# Mutations in a nanobody designed against MoaB

The target was molybdenum cofactor biosynthesis protein MoaB from the TACK group, and the binder was a 114-residue nanobody.

Target sequence: MPHETPNVEPVFAVLVTSDSRFEALLEGARYEDESGKLAREALGEAGFRVLGPVLLPNDELTIMGVASYIAERGLANSILIVGGTGASPRDVSSDAVEEMCDRLLPGFGEAFRALTREEDVAKSVLTRATAGTLGDAVIFAVPGNPSAVELAVKRIIAPVIRHLLGELNR

Starting nanobody: QVQLVESGGGLVQVGGSLRLSCVVSGSVKILIIMGWYRQAPGKRREMVADIIITGLMDYAGSVKGRFTISRDNAKKTSYLQMNNVKPEDTGVYYCRLFNRKEYWGQGTQVTVSS

A model of the two together, with the target as the first chain:
């Protein structure tokens, strides 16, 4: 056993950003959350405990506030933000991660874009998917479409999260 | 302007039940985290329960299984159902809202008597 890394059990919280679904929530209307449901299912199939999804607006301070609250309270040690990673001025999830985190993990975004590029060069260029650390927690932001969620969770996050959390606790 | 108004406090017998309500009014449309905190005389204010907008909840260990937080987003209201109350539940209960910053209500007194 090289490098004695603590065994830290991942606990995920899923945050979903969507202005239209958030407005429906505020009005008491029903809404569909395919991406949030998929994220919860993919993480659960990988064997992780999952909280949420929590539906949020595309508002940087709101996203930072909720993510920081979850991490600070120890409700989850892994946060997956679904949506808000595109090039639009309304896409603020990547900005929230970059502003709130102690350190960024550029390798996550690089891996995500590399895998995305194999199927669609334009999607790879247009996404600002990113990850970072905040204290003992890891925060990821990924595109909101179902294929991006599945790729991020199954191909990147699930294989590495236990080791990454162990490193944060050394 | 944002106002948080608690109601439902009062005197309750040990083992009894009480339901607190908090109504948020004013210009704030987004009620991201609503919560209940309490303060006994001579002690610091402590978290009792929080609920995030789509239902993720957190409870203090001392109230878990006895208290239930809920919210009605359309009415901008949170509720704290207090069951099987104990003398140590006595205190002033404050409603809290997080939406980009923190807002607090004025508090409502809960007194548990034998």
């Amino acid at each position: 056993m090289p490098h004695e890394t603590p065994n830290v059990e991942p606990v995920f919280a899923v945050l979903v950003t969507s202005d239209s679904r958030f407005e429906a929530l505020l009005e008491g209307a029903r809404y569909e959350d395919e991406s949030g449901k998929l994220a919860r299912e993919a993480l659960g199939e990988a064997g992780f405990r999952v909280l949420g999804p929590v539906l949020l607006p595309n508002d940087e301070l709101t996203i930072m506030g909720v993510a920081s609250y979850i991490a600070e309270r120890g409700l989850a040690n892994s946060i997956l933000i679904v949506g808000g990673t595109g090039a639009s001025p309304r896409d603020v999830s990547s900005d929230a991660v970059e502003e709130m985190c102690d350190r960024l993990l550029p390798g996550f975004g690089e891996a995500f874009r590399a895998l995305t590029r194999e199927e669609d060069v334009a999607k790879s260029v247009l996404t600002r998917a990113t990850a970072g650390t905040l204290g003992d927690a890891v925060i990821f932001a990924v595109p909101g479409n179902p294929s991006a969620v599945e790729l991020a969770v199954k191909r990147i996050i699930a294989p590495v999260i236990r080791h990454l959390l162990g490193e944060l606790n050394r | 302007q944002v106002q948080l108004v608690e109601s439902g406090g009062g005197l309750v017998q040990v083992g009894g039940s009480l339901r607190l309500s908090c109504v948020v009014s004013g210009s704030v449309k987004i009620l991201i985290i609503m919560g209940w905190y309490r303060q006994a005389p001579g002690k610091r204010r402590e978290m009792v329960a929080d609920i995030i907008i789509t239902g993720l909840m957190d409870y203090a260990g001392s109230v878990k299984g006895r208290f239930t937080i809920s919210r009605d987003n359309a009415k901008k209201t949170s509720y704290l159902q207090m069951n099987n109350v104990k003398p140590e539940d006595t205190g002033v209960y404050y409603c809290r809202l997080f939406n980009r910053k923190e807002y607090w209500g004025q508090g409502t007194q809960v007194t548990v008597s034998s």

The target site comprised helical residues (F22, E23, L25, L26, L61, T62, G65, V66, Y69, I70, R73), strand residues V54 and L55, and loop residues L51, P53, D59 and L75. Both chains are numbered sequentially, without an antibody scheme.

All structures and outcomes here were computed, not measured. Each step mutated the working design, meaning the best nanobody up to that point, and was compared with it.

## Step 1: I30L/I52P/F98L

Introduced into the starting nanobody, I30L/I52P/F98L produced a large loss in predicted binding, with no reliable pose. The original residues had touched target F22 (from I30), V54, Y69 and I70 (from I52), and G65 (from F98). Proline may have distorted CDR2, although its effect was not isolated.

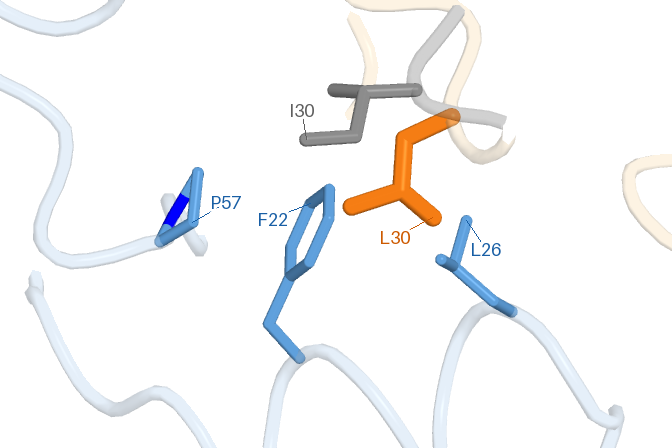
I30L near target F22, L26 and P57, overlaid on the earlier pose, with the old side chain gray, the new one orange and target residues blue. The close-ups each come from a single predicted structure, whose polar contacts are dashed; some don't hold up in repeat predictions, and the text doesn't count them.

## Step 2: N99L

When CDR3 was modified through N99L, predicted affinity rose. Asparagine had only grazed target T62, whereas leucine packed against T62 and G65, displacing the contact between binder F98 and G65. Added nonpolar contact with the helix plausibly helped. This variant became the working design.

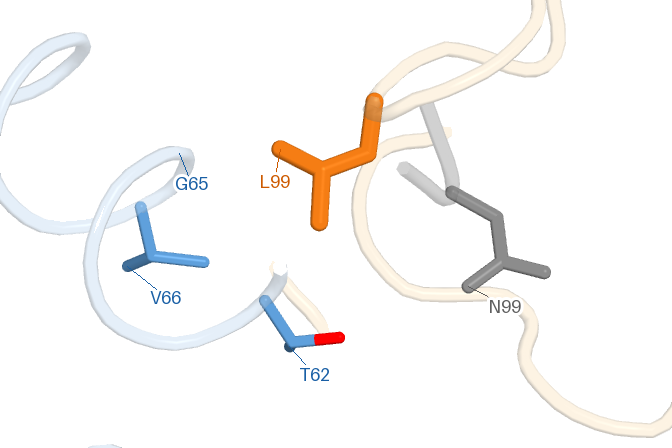
N99L beside target T62, G65 and V66.

## Step 3: F98W/R100K

What F98W/R100K did was reduce predicted binding. Lysine kept the salt bridge to target D59, while residue 98 moved from target Y69 to G65. Binder L99 lost both its contacts, suggesting crowding by tryptophan, and new contacts elsewhere apparently did not compensate.

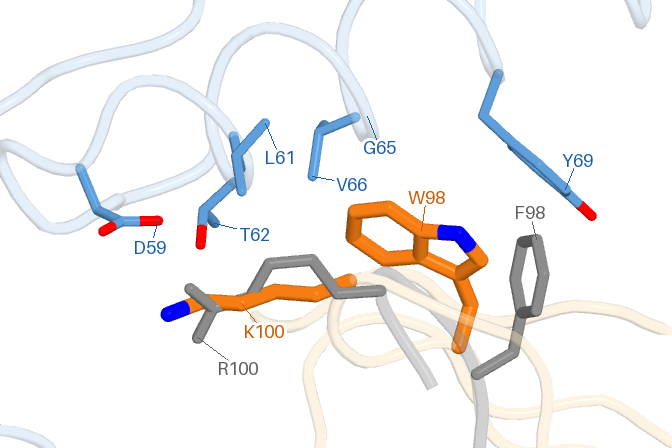
F98W and R100K with target D59, L61, T62, G65, V66 and Y69.

## Step 4: D50L/R100Y

The D50L/R100Y variant lost much of its predicted affinity and could not be placed confidently. Binder D50 had hydrogen-bonded to target Y69, and R100 had paired with target D59. Leucine cannot form that hydrogen bond, nor tyrosine that salt bridge, so either could have been responsible.

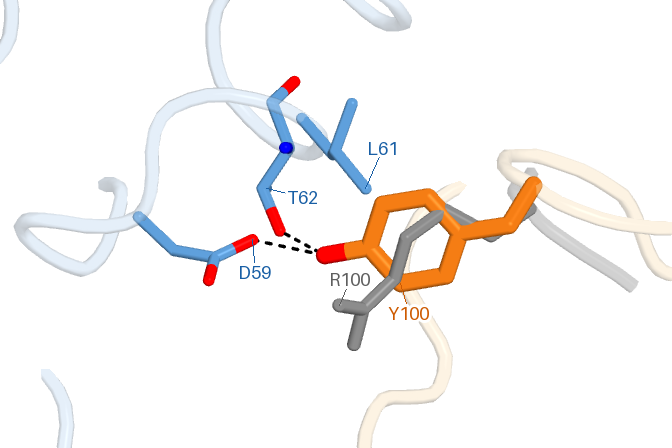
R100Y near target D59, L61 and T62.

## Step 5: I32V/I53Y/L99Q

The I32V/I53Y/L99Q variant was predicted to engage the target far less strongly than the working design did, and no dependable pose emerged. Binder I32 and I53 had both packed against target F22, and L99 against T62 and G65. Changing size or polarity at three nonpolar contacts left the cause unresolved.

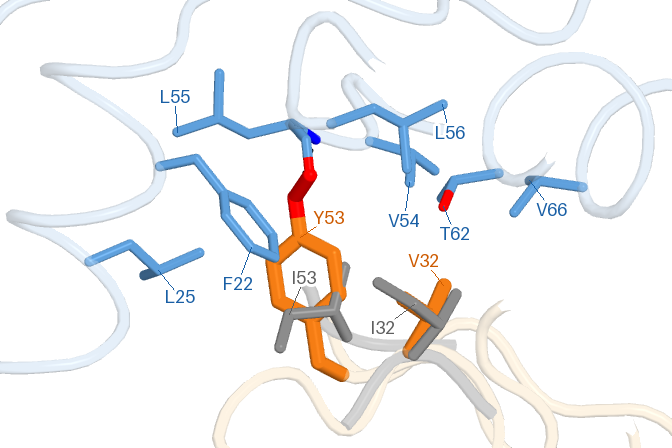
I32V and I53Y among target F22, L25, V54, L55, L56, T62 and V66.

## Step 6: F98W/L99I

Introduced into the working design, F98W/L99I produced a loss in predicted binding. Residue 98 again traded target Y69 for G65, and isoleucine kept neither of leucine's contacts. Binder I32 also left target F22. A new salt bridge from binder D50 to target R73 seemingly failed to offset this.

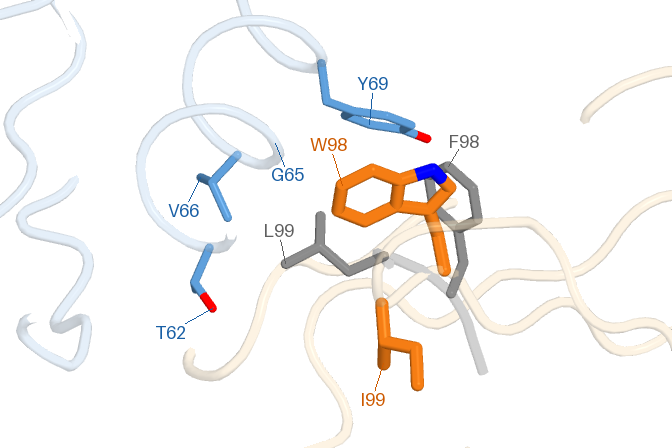
F98W and L99I with target T62, G65, V66 and Y69.

## Step 7: I33D/I53L/F98W

With I33D/I53L/F98W, predicted affinity fell sharply and the pose became uncertain. Binder I33 and F98 had rested on target Y69, and I53 on F22 and L25. Placing a charge in the nonpolar contact at position 33 was a plausible cause, though not one tested alone.

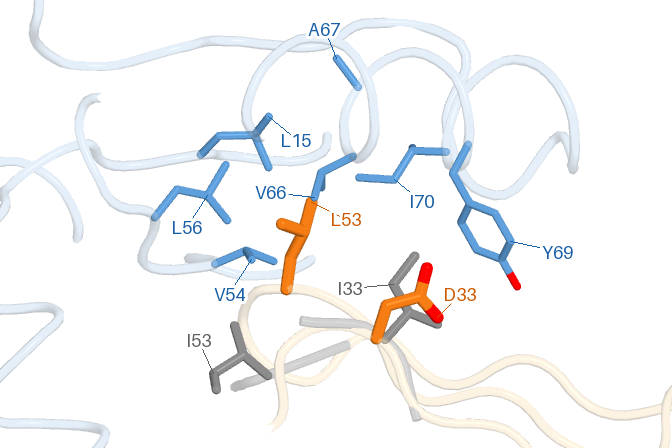
I33D and I53L overlaid on the earlier pose, with target L15, V54, L56, V66, A67, Y69 and I70.

## Step 8: L56I/L99N/R100K

The effect of L56I/L99N/R100K was to reduce predicted binding. In CDR2, I56 kept target L51 and V54 but exchanged I70 for G52. In CDR3, N99 made no persistent contact, while K100 still paired with target D59. Thinner packing in both loops may have contributed.

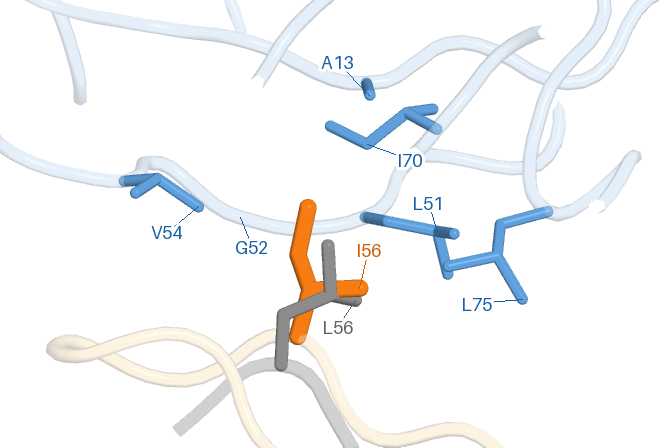
L56I among target A13, L51, G52, V54, I70 and L75.

## Step 9: I30A/L99N

The I30A/L99N variant gained substantially in predicted affinity and became the working design. In CDR1, I30 had been only skimming target F22, whereas alanine packed against F22 and L26. N99 grazed target T62, and binder F98 took over T62 and G65.

Because L99N restored the original residue, this variant differed from the starting nanobody only by I30A, which isolated alanine's benefit. The smaller side chain probably let CDR1 settle closer to the helix.

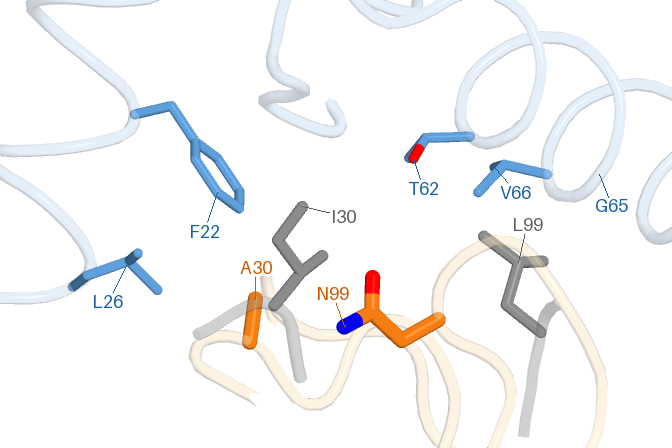
I30A and L99N with target F22, L26, T62, G65 and V66.

## Step 10: M57T/F98W/R100K

The M57T/F98W/R100K variant was predicted to engage the target more strongly than the working design did, and replaced it. T57 brushed target L75, where methionine had made no stable contact. W98 kept target G65 but lost T62, and K100 preserved arginine's contacts with D59 and L61. Binder L56 regained target V54.

F98W/R100K had been unfavorable in step 3, so the difference could lie in M57T or in the A30/N99 background. The contacts did not settle this.

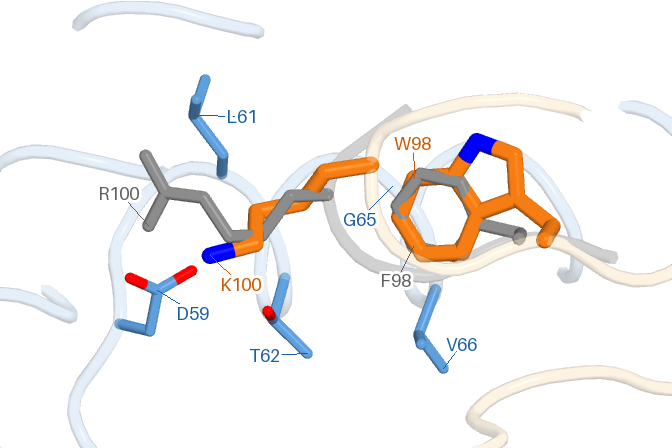
F98W and R100K with target D59, L61, T62, G65 and V66.

## Step 11: K29R/I53L/T54I

Introduced together, K29R/I53L/T54I produced no net change in predicted binding and were not retained. Arginine added a salt bridge to target E27 alongside E23. Binder residue 53 moved from target L25 to V54, while residue 54 left V54 and L55 for L25. Gains and losses may have cancelled.

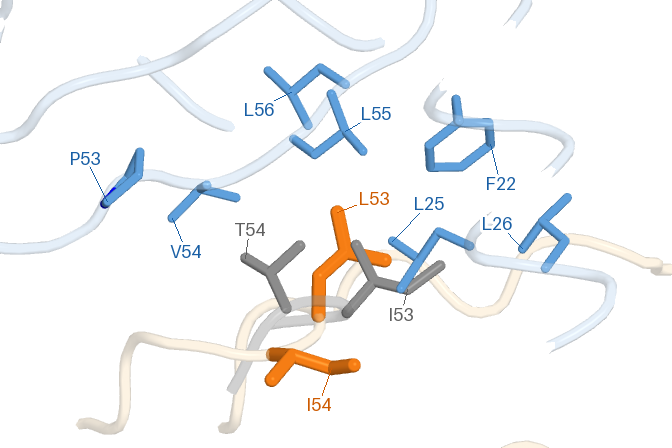
I53L and T54I with target F22, L25, L26, P53, V54, L55 and L56.

## Step 12: L56I

When the binder was modified through L56I alone, predicted affinity fell. Isoleucine still touched target L51 and V54 but no longer reached I70. Branching nearer the backbone appeared to suit this hydrophobic patch less well.

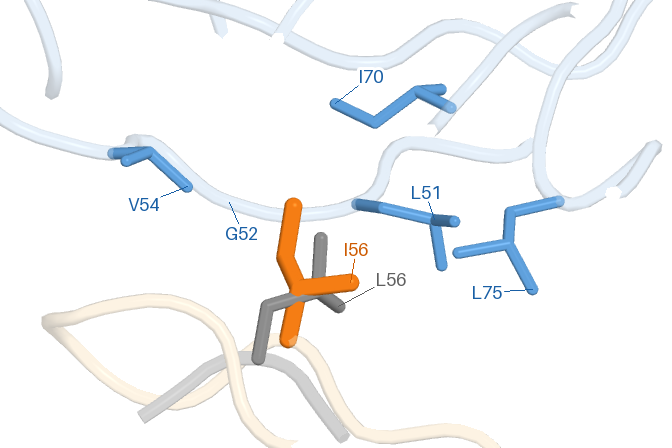
L56I with target L51, G52, V54, I70 and L75.

## Step 13: I52K/D58V

What I52K/D58V did was greatly reduce predicted binding, leaving no credible pose. Binder I52 had packed against target Y69 and I70, and D58 had hydrogen-bonded to Y69 and paired with R73. Adding a charge at a nonpolar contact and removing one from a salt bridge could each have been costly.

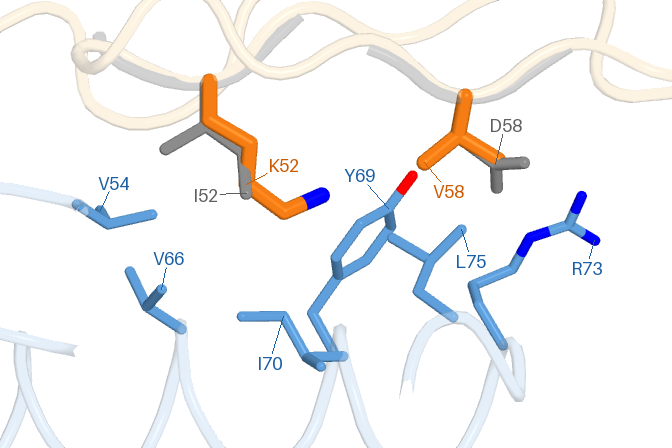
I52K and D58V overlaid on the earlier pose, with target V54, V66, Y69, I70, R73 and L75.

## Step 14: K29S

The K29S variant kept its predicted affinity. Serine lost the salt bridge to target E23 and only grazed L26, against which lysine had packed, implying that those contacts contributed little. The working design was unchanged.

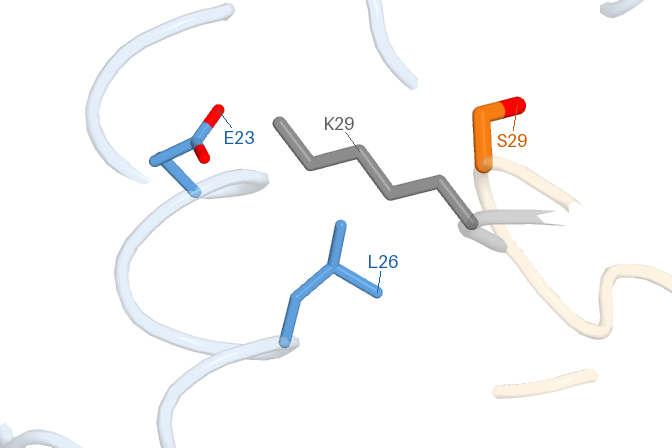
K29S beside target E23 and L26.

## Step 15: K29S/G55E

The K29S/G55E variant was predicted to engage the target about as strongly as the working design did, and was not adopted. S29 again gave up target E23. Neither glycine nor glutamate at binder position 55 made a lasting contact, which may explain the tolerance despite some rearranged CDR2 packing.

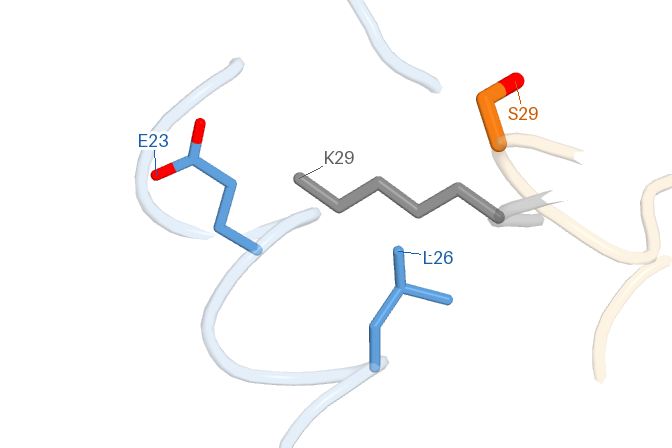
K29S with target E23 and L26.

## Step 16: L56Y

Introduced into the working design, L56Y produced a large loss in predicted binding. Tyrosine kept target L51 and reached L75 but lost V54 and I70. Its ring was probably too bulky for the space leucine had filled.

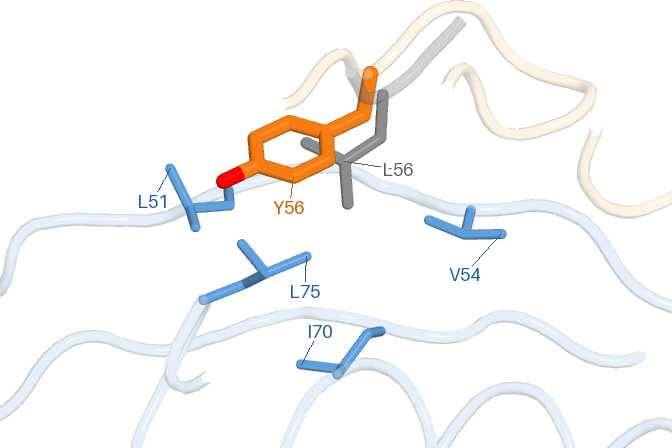
L56Y with target L51, V54, I70 and L75.

## Step 17: I33V

With I33V in CDR1, predicted affinity fell steeply, and the binder had no well-defined pose. Isoleucine had packed against target Y69. Valine is only one carbon smaller, which suggested that this contact, or the loop shape supporting it, required a close fit.

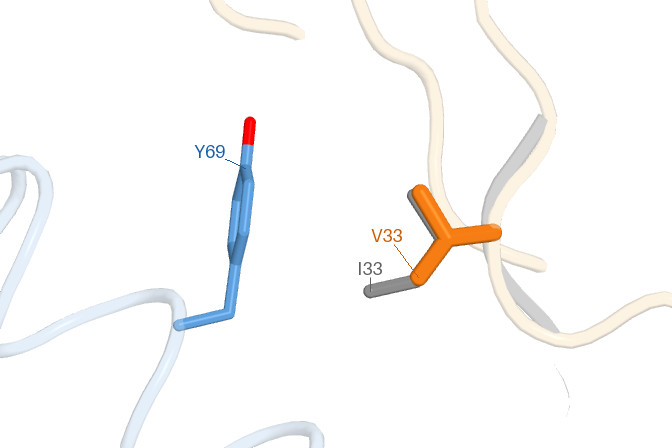
I33V overlaid on the earlier pose, beside target Y69.

## Step 18: K29S/L56I

The effect of K29S/L56I was to reduce predicted binding. S29 lost the salt bridge to target E23, and I56 exchanged target I70 for G52. Since K29S alone had been neutral and L56I alone unfavorable, L56I was the likely cause.

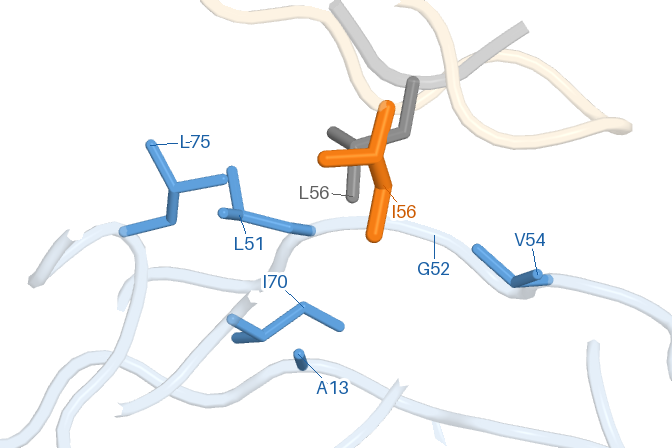
L56I with target A13, L51, G52, V54, I70 and L75.

## The final design

The best design was that of step 10, carrying I30A/M57T/F98W/R100K. It had a confidently modelled interface and was predicted to bind far better than the starting nanobody.

Final sequence: QVQLVESGGGLVQVGGSLRLSCVVSGSVKALIIMGWYRQAPGKRREMVADIIITGLTDYAGSVKGRFTISRDNAKKTSYLQMNNVKPEDTGVYYCRLWNKKEYWGQGTQVTVSS

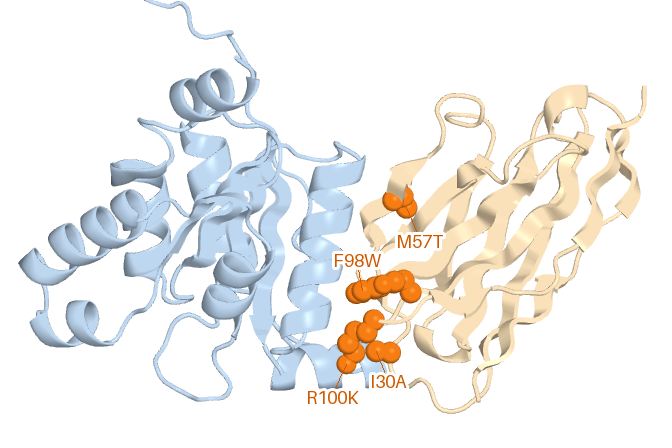
The final complex, with the target pale blue, the binder pale orange and side chains differing from the start as orange spheres.

## What the target wants from a binder

The predictions favored closely fitted nonpolar side chains. Single changes supported a small alanine at binder position 30 against target F22 and L26, isoleucine at 33 against Y69, and leucine at 56 against L51, V54 and I70. Binder I32, I52, I53 and T54 completed this surface, although they were only changed in combinations.

The favored designs also kept binder D50 and D58 near target Y69 and R73, an aromatic residue at 98 over target G65, and a positive charge at 100 facing target D59. Leucine at 99 helped the starting nanobody, but the best design used asparagine. Binder positions 29 and 55 tolerated the replacements tried.

The predictions argued against shortening binder I33 and against isoleucine or tyrosine at 56. Less directly, they disfavored proline at 52, charges at 33 or 52, and combinations that removed the charge at 50, 58 or 100.